Biochemist: A methionine sits on a loop of our target, a DUF2147 domain-containing protein from Paracoccus, flanked by leucine and isoleucines. We have a nanobody against that site, and both chains are numbered sequentially.

Target: MKLASLLFPLALIAAQPAFAADPLAGIWQTSPGRDGGFGHVQIKPCGAGLCGTVVRTFDASGKAVQASDLGAAILDQVQPTGGGGYGEGRIINPESGRSYTARLTLRGDQLDVGGCILMICRNAGTWQRVE

Starting nanobody: EVQLVESGGGLVQPGGSLRLSCAASGFTYDYYAMAWFRQAPGKEREGVSGIIVREGITYYADSVKGRFTISSDNAKNTVYLQMNSLRPEDTAVYYCAREDVRPKKSKYQPSPVYWGKGTLVTVSS

A model of the two together, with the target as the first chain:
């Protein structure tokens, strides 16, 4: 009876891939803007943090369009701060081009998105995970 | 060159009032925040109150809510901090700060924060 061979494959496979990725990474649907349009932002590791870029844009009816903010950087090197929080780095408003200190809160498949100037923080919306 | 000049500090008894002013000159950006910070001896500088001038959005630290009011006079490029019901723990050097929100020209360039030289507020019986 060979007990050692039964434990070998289970310990290696289950532990590693699930723990490597930051849970912020993925594709997120933005809250709609004033015109009802929205986008998909891809968040992925970059340098010492995470960055987000607009990878798709949609009109208010949900039709894919070629908006001027397609390809725009939205998040720049945001850092985990614990408890599902992300801070430091920048968040950029794609319409105005203005940047603010990023402040994000991850809650499962929802992402509260905001920015700060000095100590004044504003919520820019809640994004939904797409992928 | 840009400048922030604070005024209005002084000595006041507990329960008293002071109004601080921060006059800004030489700035060209039209979207910005102005804020008051304070630093007591032996302590770290802390935020007190701020305003996004174009939008009128304000912030107050919990320790000053209901006692302090921030306001702006855009014609004079000046921000005010009305300080009422002053307490000895409000004693500090008060600094005006400004952060301009620039249109993006460099992906990773942060917006600079400008500081005044400070004005001393002493609350003592």
């Amino acid at each position: 009876m060979k007990l050692a061979s039964l434990l070998f494959p289970l310990a290696l496979i289950a532990a590693q891939p699930a723990f490597a990725a930051d849970p912020l990474a993925g594709i997120w649907q933005t809250s709609p803007g004033r015109d009802g349009g929205f986008g998909h932002v891809q968040i992925k590791p970059c340098g010492a943090g995470l960055c987000g870029t607009v990878v798709r844009t949609f009109d208010a009816s949900g039709k894919a369009v070629q908006a001027s903010d397609l390809g725009a950087a939205i998040l720049d090197q945001v850092q985990p701060t614990g408890g599902g929080g992300y801070g430091e780095g920048r968040i950029i408003n794609p319409e105005s081009g203005r940047s603010y200190t990023a402040r994000l809160t991850l809650r499962g498949d929802q992402l509260d998105v905001g920015g700060c100037i000095l100590m004044i923080c504003r919520n820019a919306g809640t994004w939904q995970r797409v992928e | 060159e840009v400048q922030l000049v604070e005024s209005g500090g002084g000595l006041v008894q507990p329960g008293g009032s002071l109004r601080l002013s921060c006059a800004a000159s030489g700035f060209t950006y039209d979207y910005y925040a102005m804020a008051w910070f304070r630093q007591a001896p032996g302590k770290e500088r802390e935020g007190v109150s701020g305003i996004i001038v174009r939008e009128g959005i304000t912030y107050y630290a919990d320790s000053v809510k209901g006692r302090f009011t921030i306001s702006s006079d855009n014609a004079k490029n000046t921000v005010y901090l009305q300080m009422n019901s002053l307490r000895p723990e409000d004693t500090a050097v008060y600094y005006c700060a400004r952060e301009d929100v620039r249109p993006k020209k460099s992906k990773y360039q942060p917006s600079p924060v400008y500081w005044g030289k400070g004005t001393l507020v002493t609350v003592s019986s």

Structural biologist: That is M119, within the target's hydrophobic I117 to I120 stretch, with R98 and R122 on nearby strands. All structures and binding effects here are computed, and would take experiments to confirm.

Biochemist: The first trial is V101->P, in the nanobody's CDR3. What happens?

Structural biologist: It is predicted to be severely damaging. Valine rests against the target's R98, Y100 and I117, whereas the proline variant cannot be placed reliably. Proline may restrict a backbone shape that CDR3 needs.

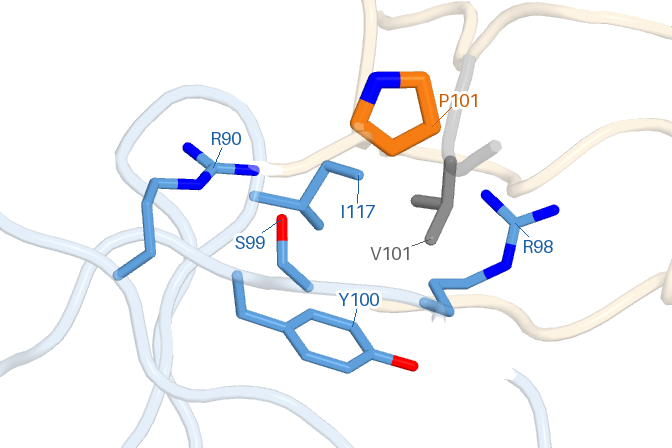
V101->P near target R98, Y100 and I117, with the old side chain gray, the new one orange and target residues blue. These views use one predicted model apiece and draw its polar contacts as dashes; a bond that most other predictions lack is treated as absent in the text.

Biochemist: What about Y31->N in CDR1 with Y108->R in CDR3?

Structural biologist: Predicted affinity is lower. Y31 lies against target R98 and Y100, but the smaller asparagine only grazes R98. Position 108 loses its faint contact with target D76, and the nanobody shifts, pulling V101 off target Y100 and I117. Losing the aromatic surface may matter, though either edit could be responsible.

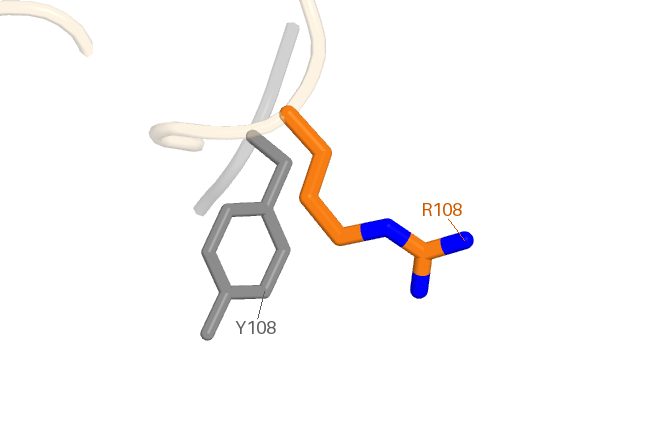
Y108->R, with the old binder laid onto the new pose and no target residue close enough to draw.

Biochemist: And A33->P in CDR1 with S111->H in CDR3?

Structural biologist: The calculation strongly disfavors them, leaving no dependable pose. In the incumbent, still our starting design, A33 nestles against target I117 and L118, while S111 brushes target R90. Proline could distort that snug fit, but its effect is inseparable from the histidine's.

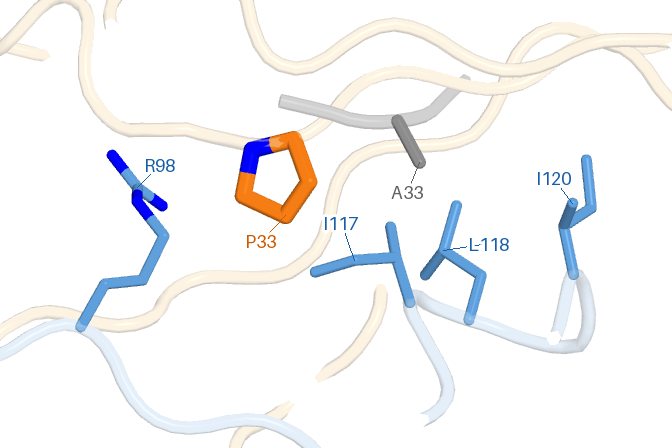
A33->P near target R98, I117, L118 and I120.

Biochemist: Next come R98->I and E99->R, neighbors in the nanobody's CDR3.

Structural biologist: They are predicted to impair binding greatly. The nanobody's R98 hardly reaches target L118, but its E99 lies against target I117 and L118 and hydrogen-bonds to the L118 backbone. The variant has no trustworthy pose. Replacing that acceptor with a long cation is a plausible cause, though both residues change.

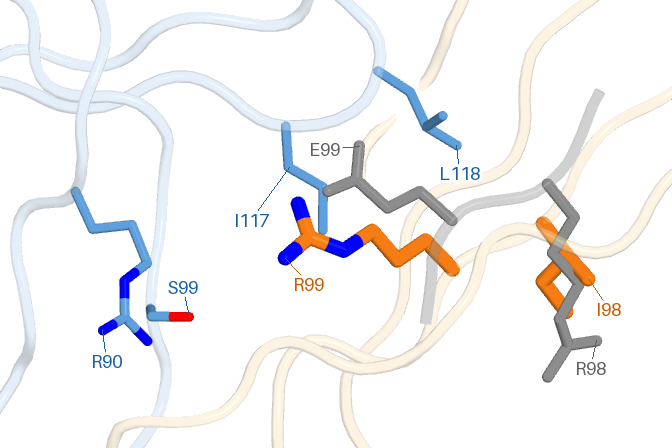
R98->I and E99->R near target R90, S99, I117 and L118.

Biochemist: How do I51->L and E55->D fare in CDR2?

Structural biologist: They are predicted to be tolerated, without gain, so the incumbent stays. Leucine skims target I120 as isoleucine does, and the shorter aspartate keeps the salt bridge to target R122. The nanobody's Y31 slips off target Y100 at no evident cost.

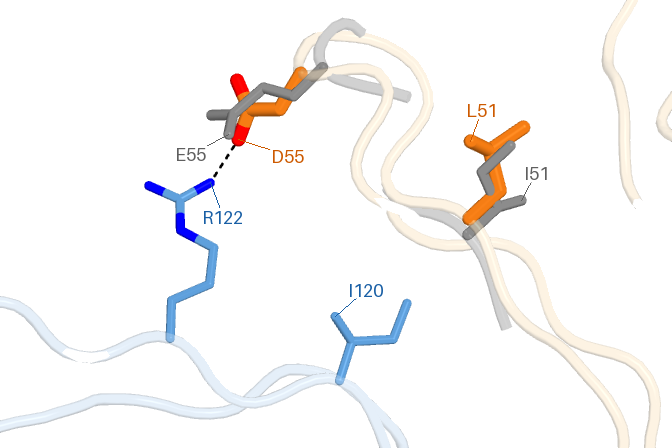
I51->L and E55->D near target I120 and R122.

Biochemist: Suppose we combine R54->T in CDR2 with Y108->K in CDR3.

Structural biologist: The pair is predicted to improve binding and becomes the incumbent. R54 puts a positive charge near target R98; neutral threonine makes no lasting contact and probably relieves the repulsion. Lysine, like the tyrosine, only brushes target D76, although its charge suits that acid. Y31 again leaves target Y100. Neither edit can take sole credit.

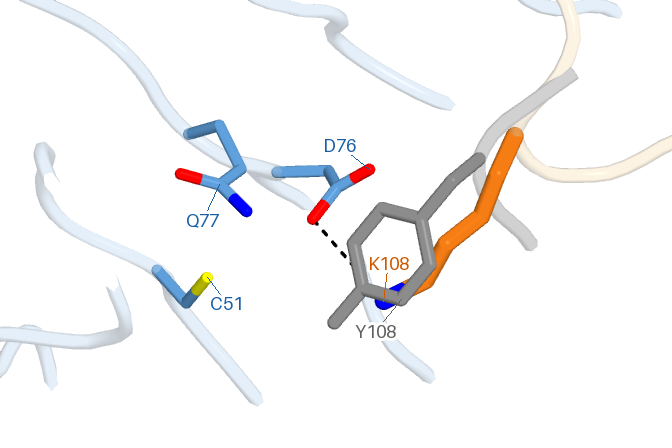
Y108->K near target C51, D76 and Q77.

Biochemist: On that background, what of G50->I in CDR2 and P110->E in CDR3?

Structural biologist: Predicted affinity is far lower, and the docking becomes uncertain. G50 sits at the edge of target M119 and I120, and P110 lightly touches target R90. Isoleucine may crowd the space glycine leaves, or losing proline may loosen CDR3.

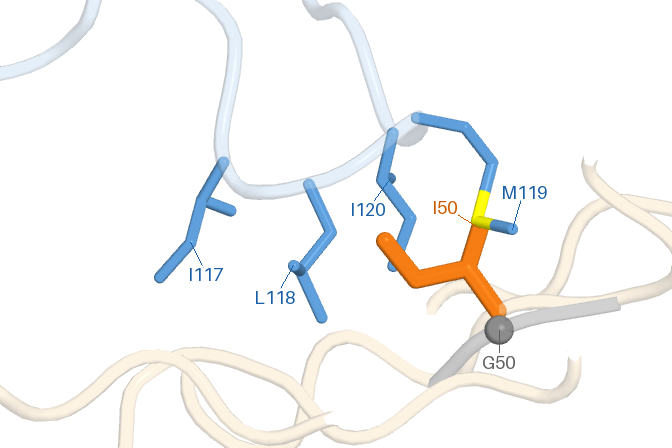
G50->I, with the variant laid onto the earlier design's pose, near target I117, L118, M119 and I120.

Biochemist: What does K107->A do in CDR3?

Structural biologist: It is predicted to be advantageous, and is carried forward. Lysine has no persistent target contact, while alanine settles against target I92 and its backbone hydrogen-bonds to target S99. The loop seems to seat better on those strands.

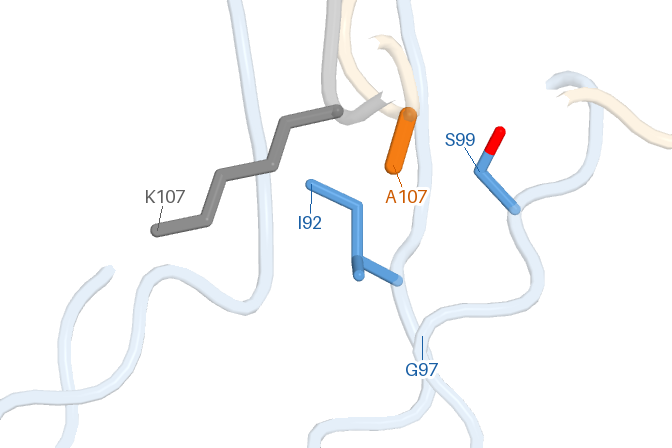
K107->A near target I92, G97 and S99.

Biochemist: Then P103->T and P110->K, both in CDR3?

Structural biologist: The calculation favors them, giving a new incumbent. Unlike P103, threonine holds against target G97 and R98. The nanobody's R102 gains a backbone-to-backbone hydrogen bond with target S99, its Y31 hydrogen-bonds to target R98, and V101 packs against target Y100. Position 110 loses touch with target R90, as does the hydrogen bond from S111. Removing prolines may let CDR3 follow the target strand, but their separate effects are unknown.

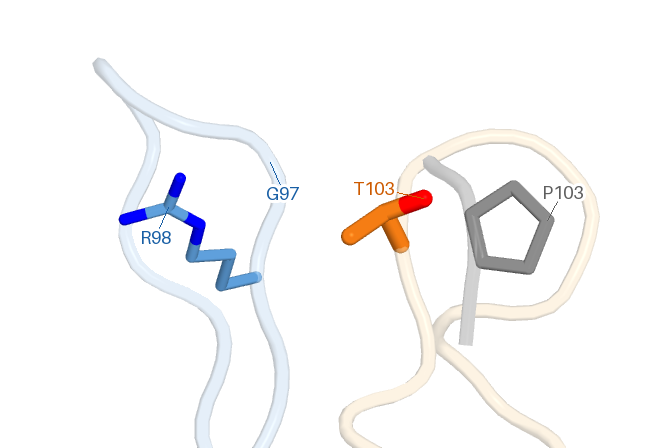
P103->T near target G97 and R98.

Biochemist: Back at the nanobody's position 107, what about A107->R?

Structural biologist: Predicted affinity is essentially unchanged, so alanine stays. Arginine keeps the contacts with target I92 and S99, although T103 and K104 lose their hold around target G97. A long positive side chain evidently fits, so size or charge alone cannot explain alanine's predicted advantage over lysine.

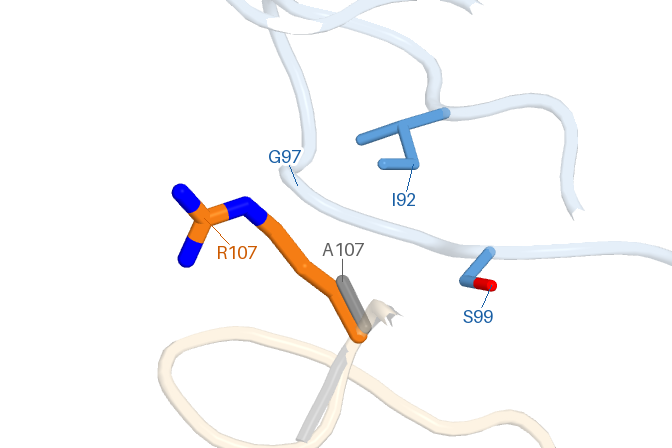
A107->R near target I92, G97 and S99.

Biochemist: How does G50->K in CDR2 do by itself?

Structural biologist: It is disfavored by the calculation. Lysine reaches further than glycine, hydrogen-bonding to the target's L118 backbone and leaning on I120. But the nanobody's A35 loses target L118 and M119, and Y31 loses its bond to target R98. As perhaps with isoleucine, added bulk seems to disturb the fit around the loop.

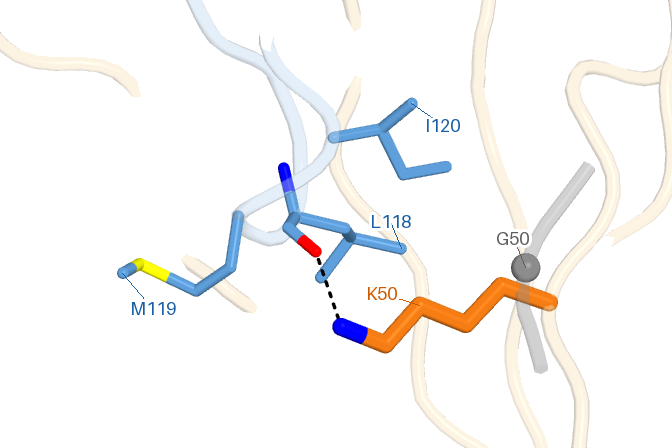
G50->K near target L118, M119 and I120.

Biochemist: And D30->N in CDR1 with Q109->K in CDR3?

Structural biologist: They are predicted to be neutral and are not kept. Neither residue at position 30 engages the target steadily, and lysine, like glutamine, just skirts target R90. The nanobody's I57 gains contact with target R122, to no clear benefit.

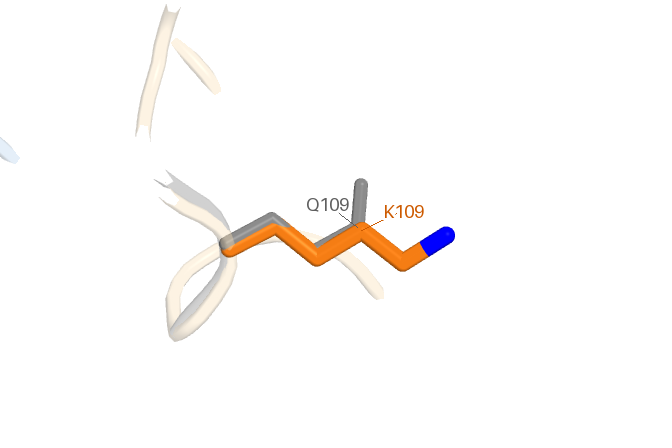
Q109->K, with no target residue close enough to draw.

Biochemist: What follows from A35->L, in CDR1?

Structural biologist: Binding is predicted to be badly impaired. Leucine keeps alanine's contacts with target L118 and M119 and adds I120, while Y31 loses its hydrogen bond to target R98. Those contacts hardly explain so large a drop; the bigger side chain may overfill the space receiving the target loop.

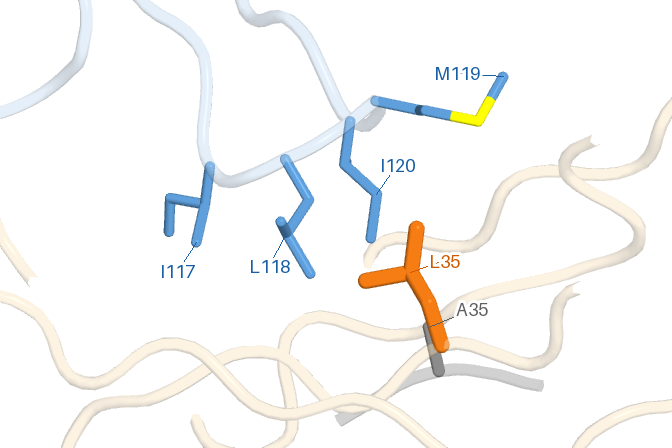
A35->L near target I117, L118, M119 and I120.

Biochemist: What if E55->D in CDR2 accompanies Q109->K in CDR3?

Structural biologist: The calculation finds little difference, and the incumbent stands. The salt bridge to target R122 survives, and position 109 remains marginal to target R90. I57 gains contact with R122, while Y31 gives up its bond to target R98.

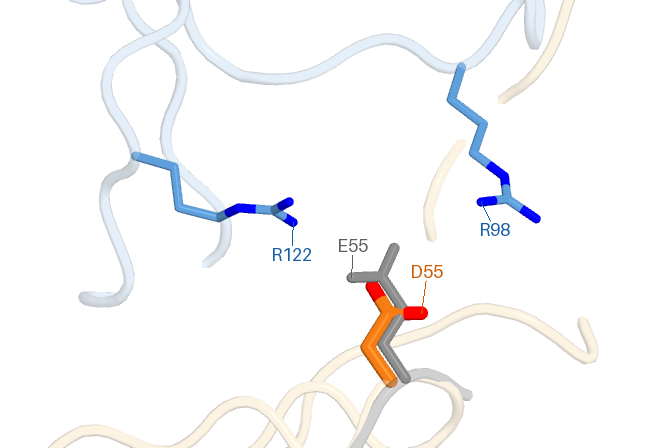
E55->D near target R98 and R122.

Biochemist: And E55->D with V113->I in CDR3?

Structural biologist: This is predicted to be tolerated, with no advantage, and is not adopted. Aspartate still pairs with target R122, and isoleucine covers target L118 as valine does. Y31's bond to target R98 is again lost, so it appears dispensable.

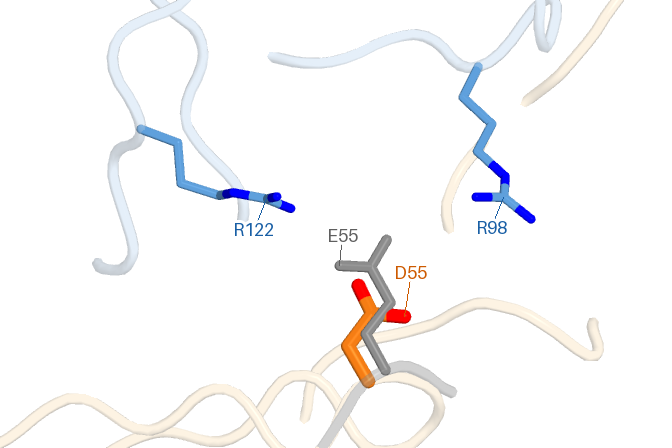
E55->D beside the target's R98 and R122.

Biochemist: Which design comes out best overall?

Structural biologist: The one carrying R54->T, P103->T, K107->A, Y108->K and P110->K. Its predicted binding is far better than the start's, with a confidently modelled interface in which K108 now rests against target D76.

Final nanobody: EVQLVESGGGLVQPGGSLRLSCAASGFTYDYYAMAWFRQAPGKEREGVSGIIVTEGITYYADSVKGRFTISSDNAKNTVYLQMNSLRPEDTAVYYCAREDVRTKKSAKQKSPVYWGKGTLVTVSS

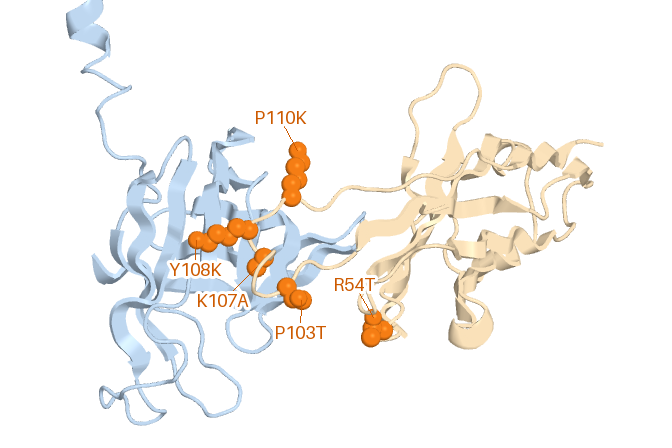
The final complex, target pale blue and nanobody pale orange, with side chains that differ from the start as orange spheres.

Biochemist: So what does this target want from a binder?

Structural biologist: The predictions favor a close hydrophobic cradle for target I117 to I120: small residues at nanobody positions 33, 35 and 50, surrounded by F37, I52, Y59 and valine or isoleucine at 113, with E99 bonding to the target's L118 backbone. They favor CDR3 running along target G97 to Y100, with V101 and T103 packing, backbone hydrogen bonds from 102, 104 and 107, and alanine or arginine against target I92.

Around these, they favor either acid at 55 for target R122, tyrosine at 31 against target R98 and, tentatively, a neutral residue at 54 and lysine at 108. They argue against bulk at 35 or 50 and proline at 101 and, on the evidence of paired edits only, against proline at 33 or arginine at 99.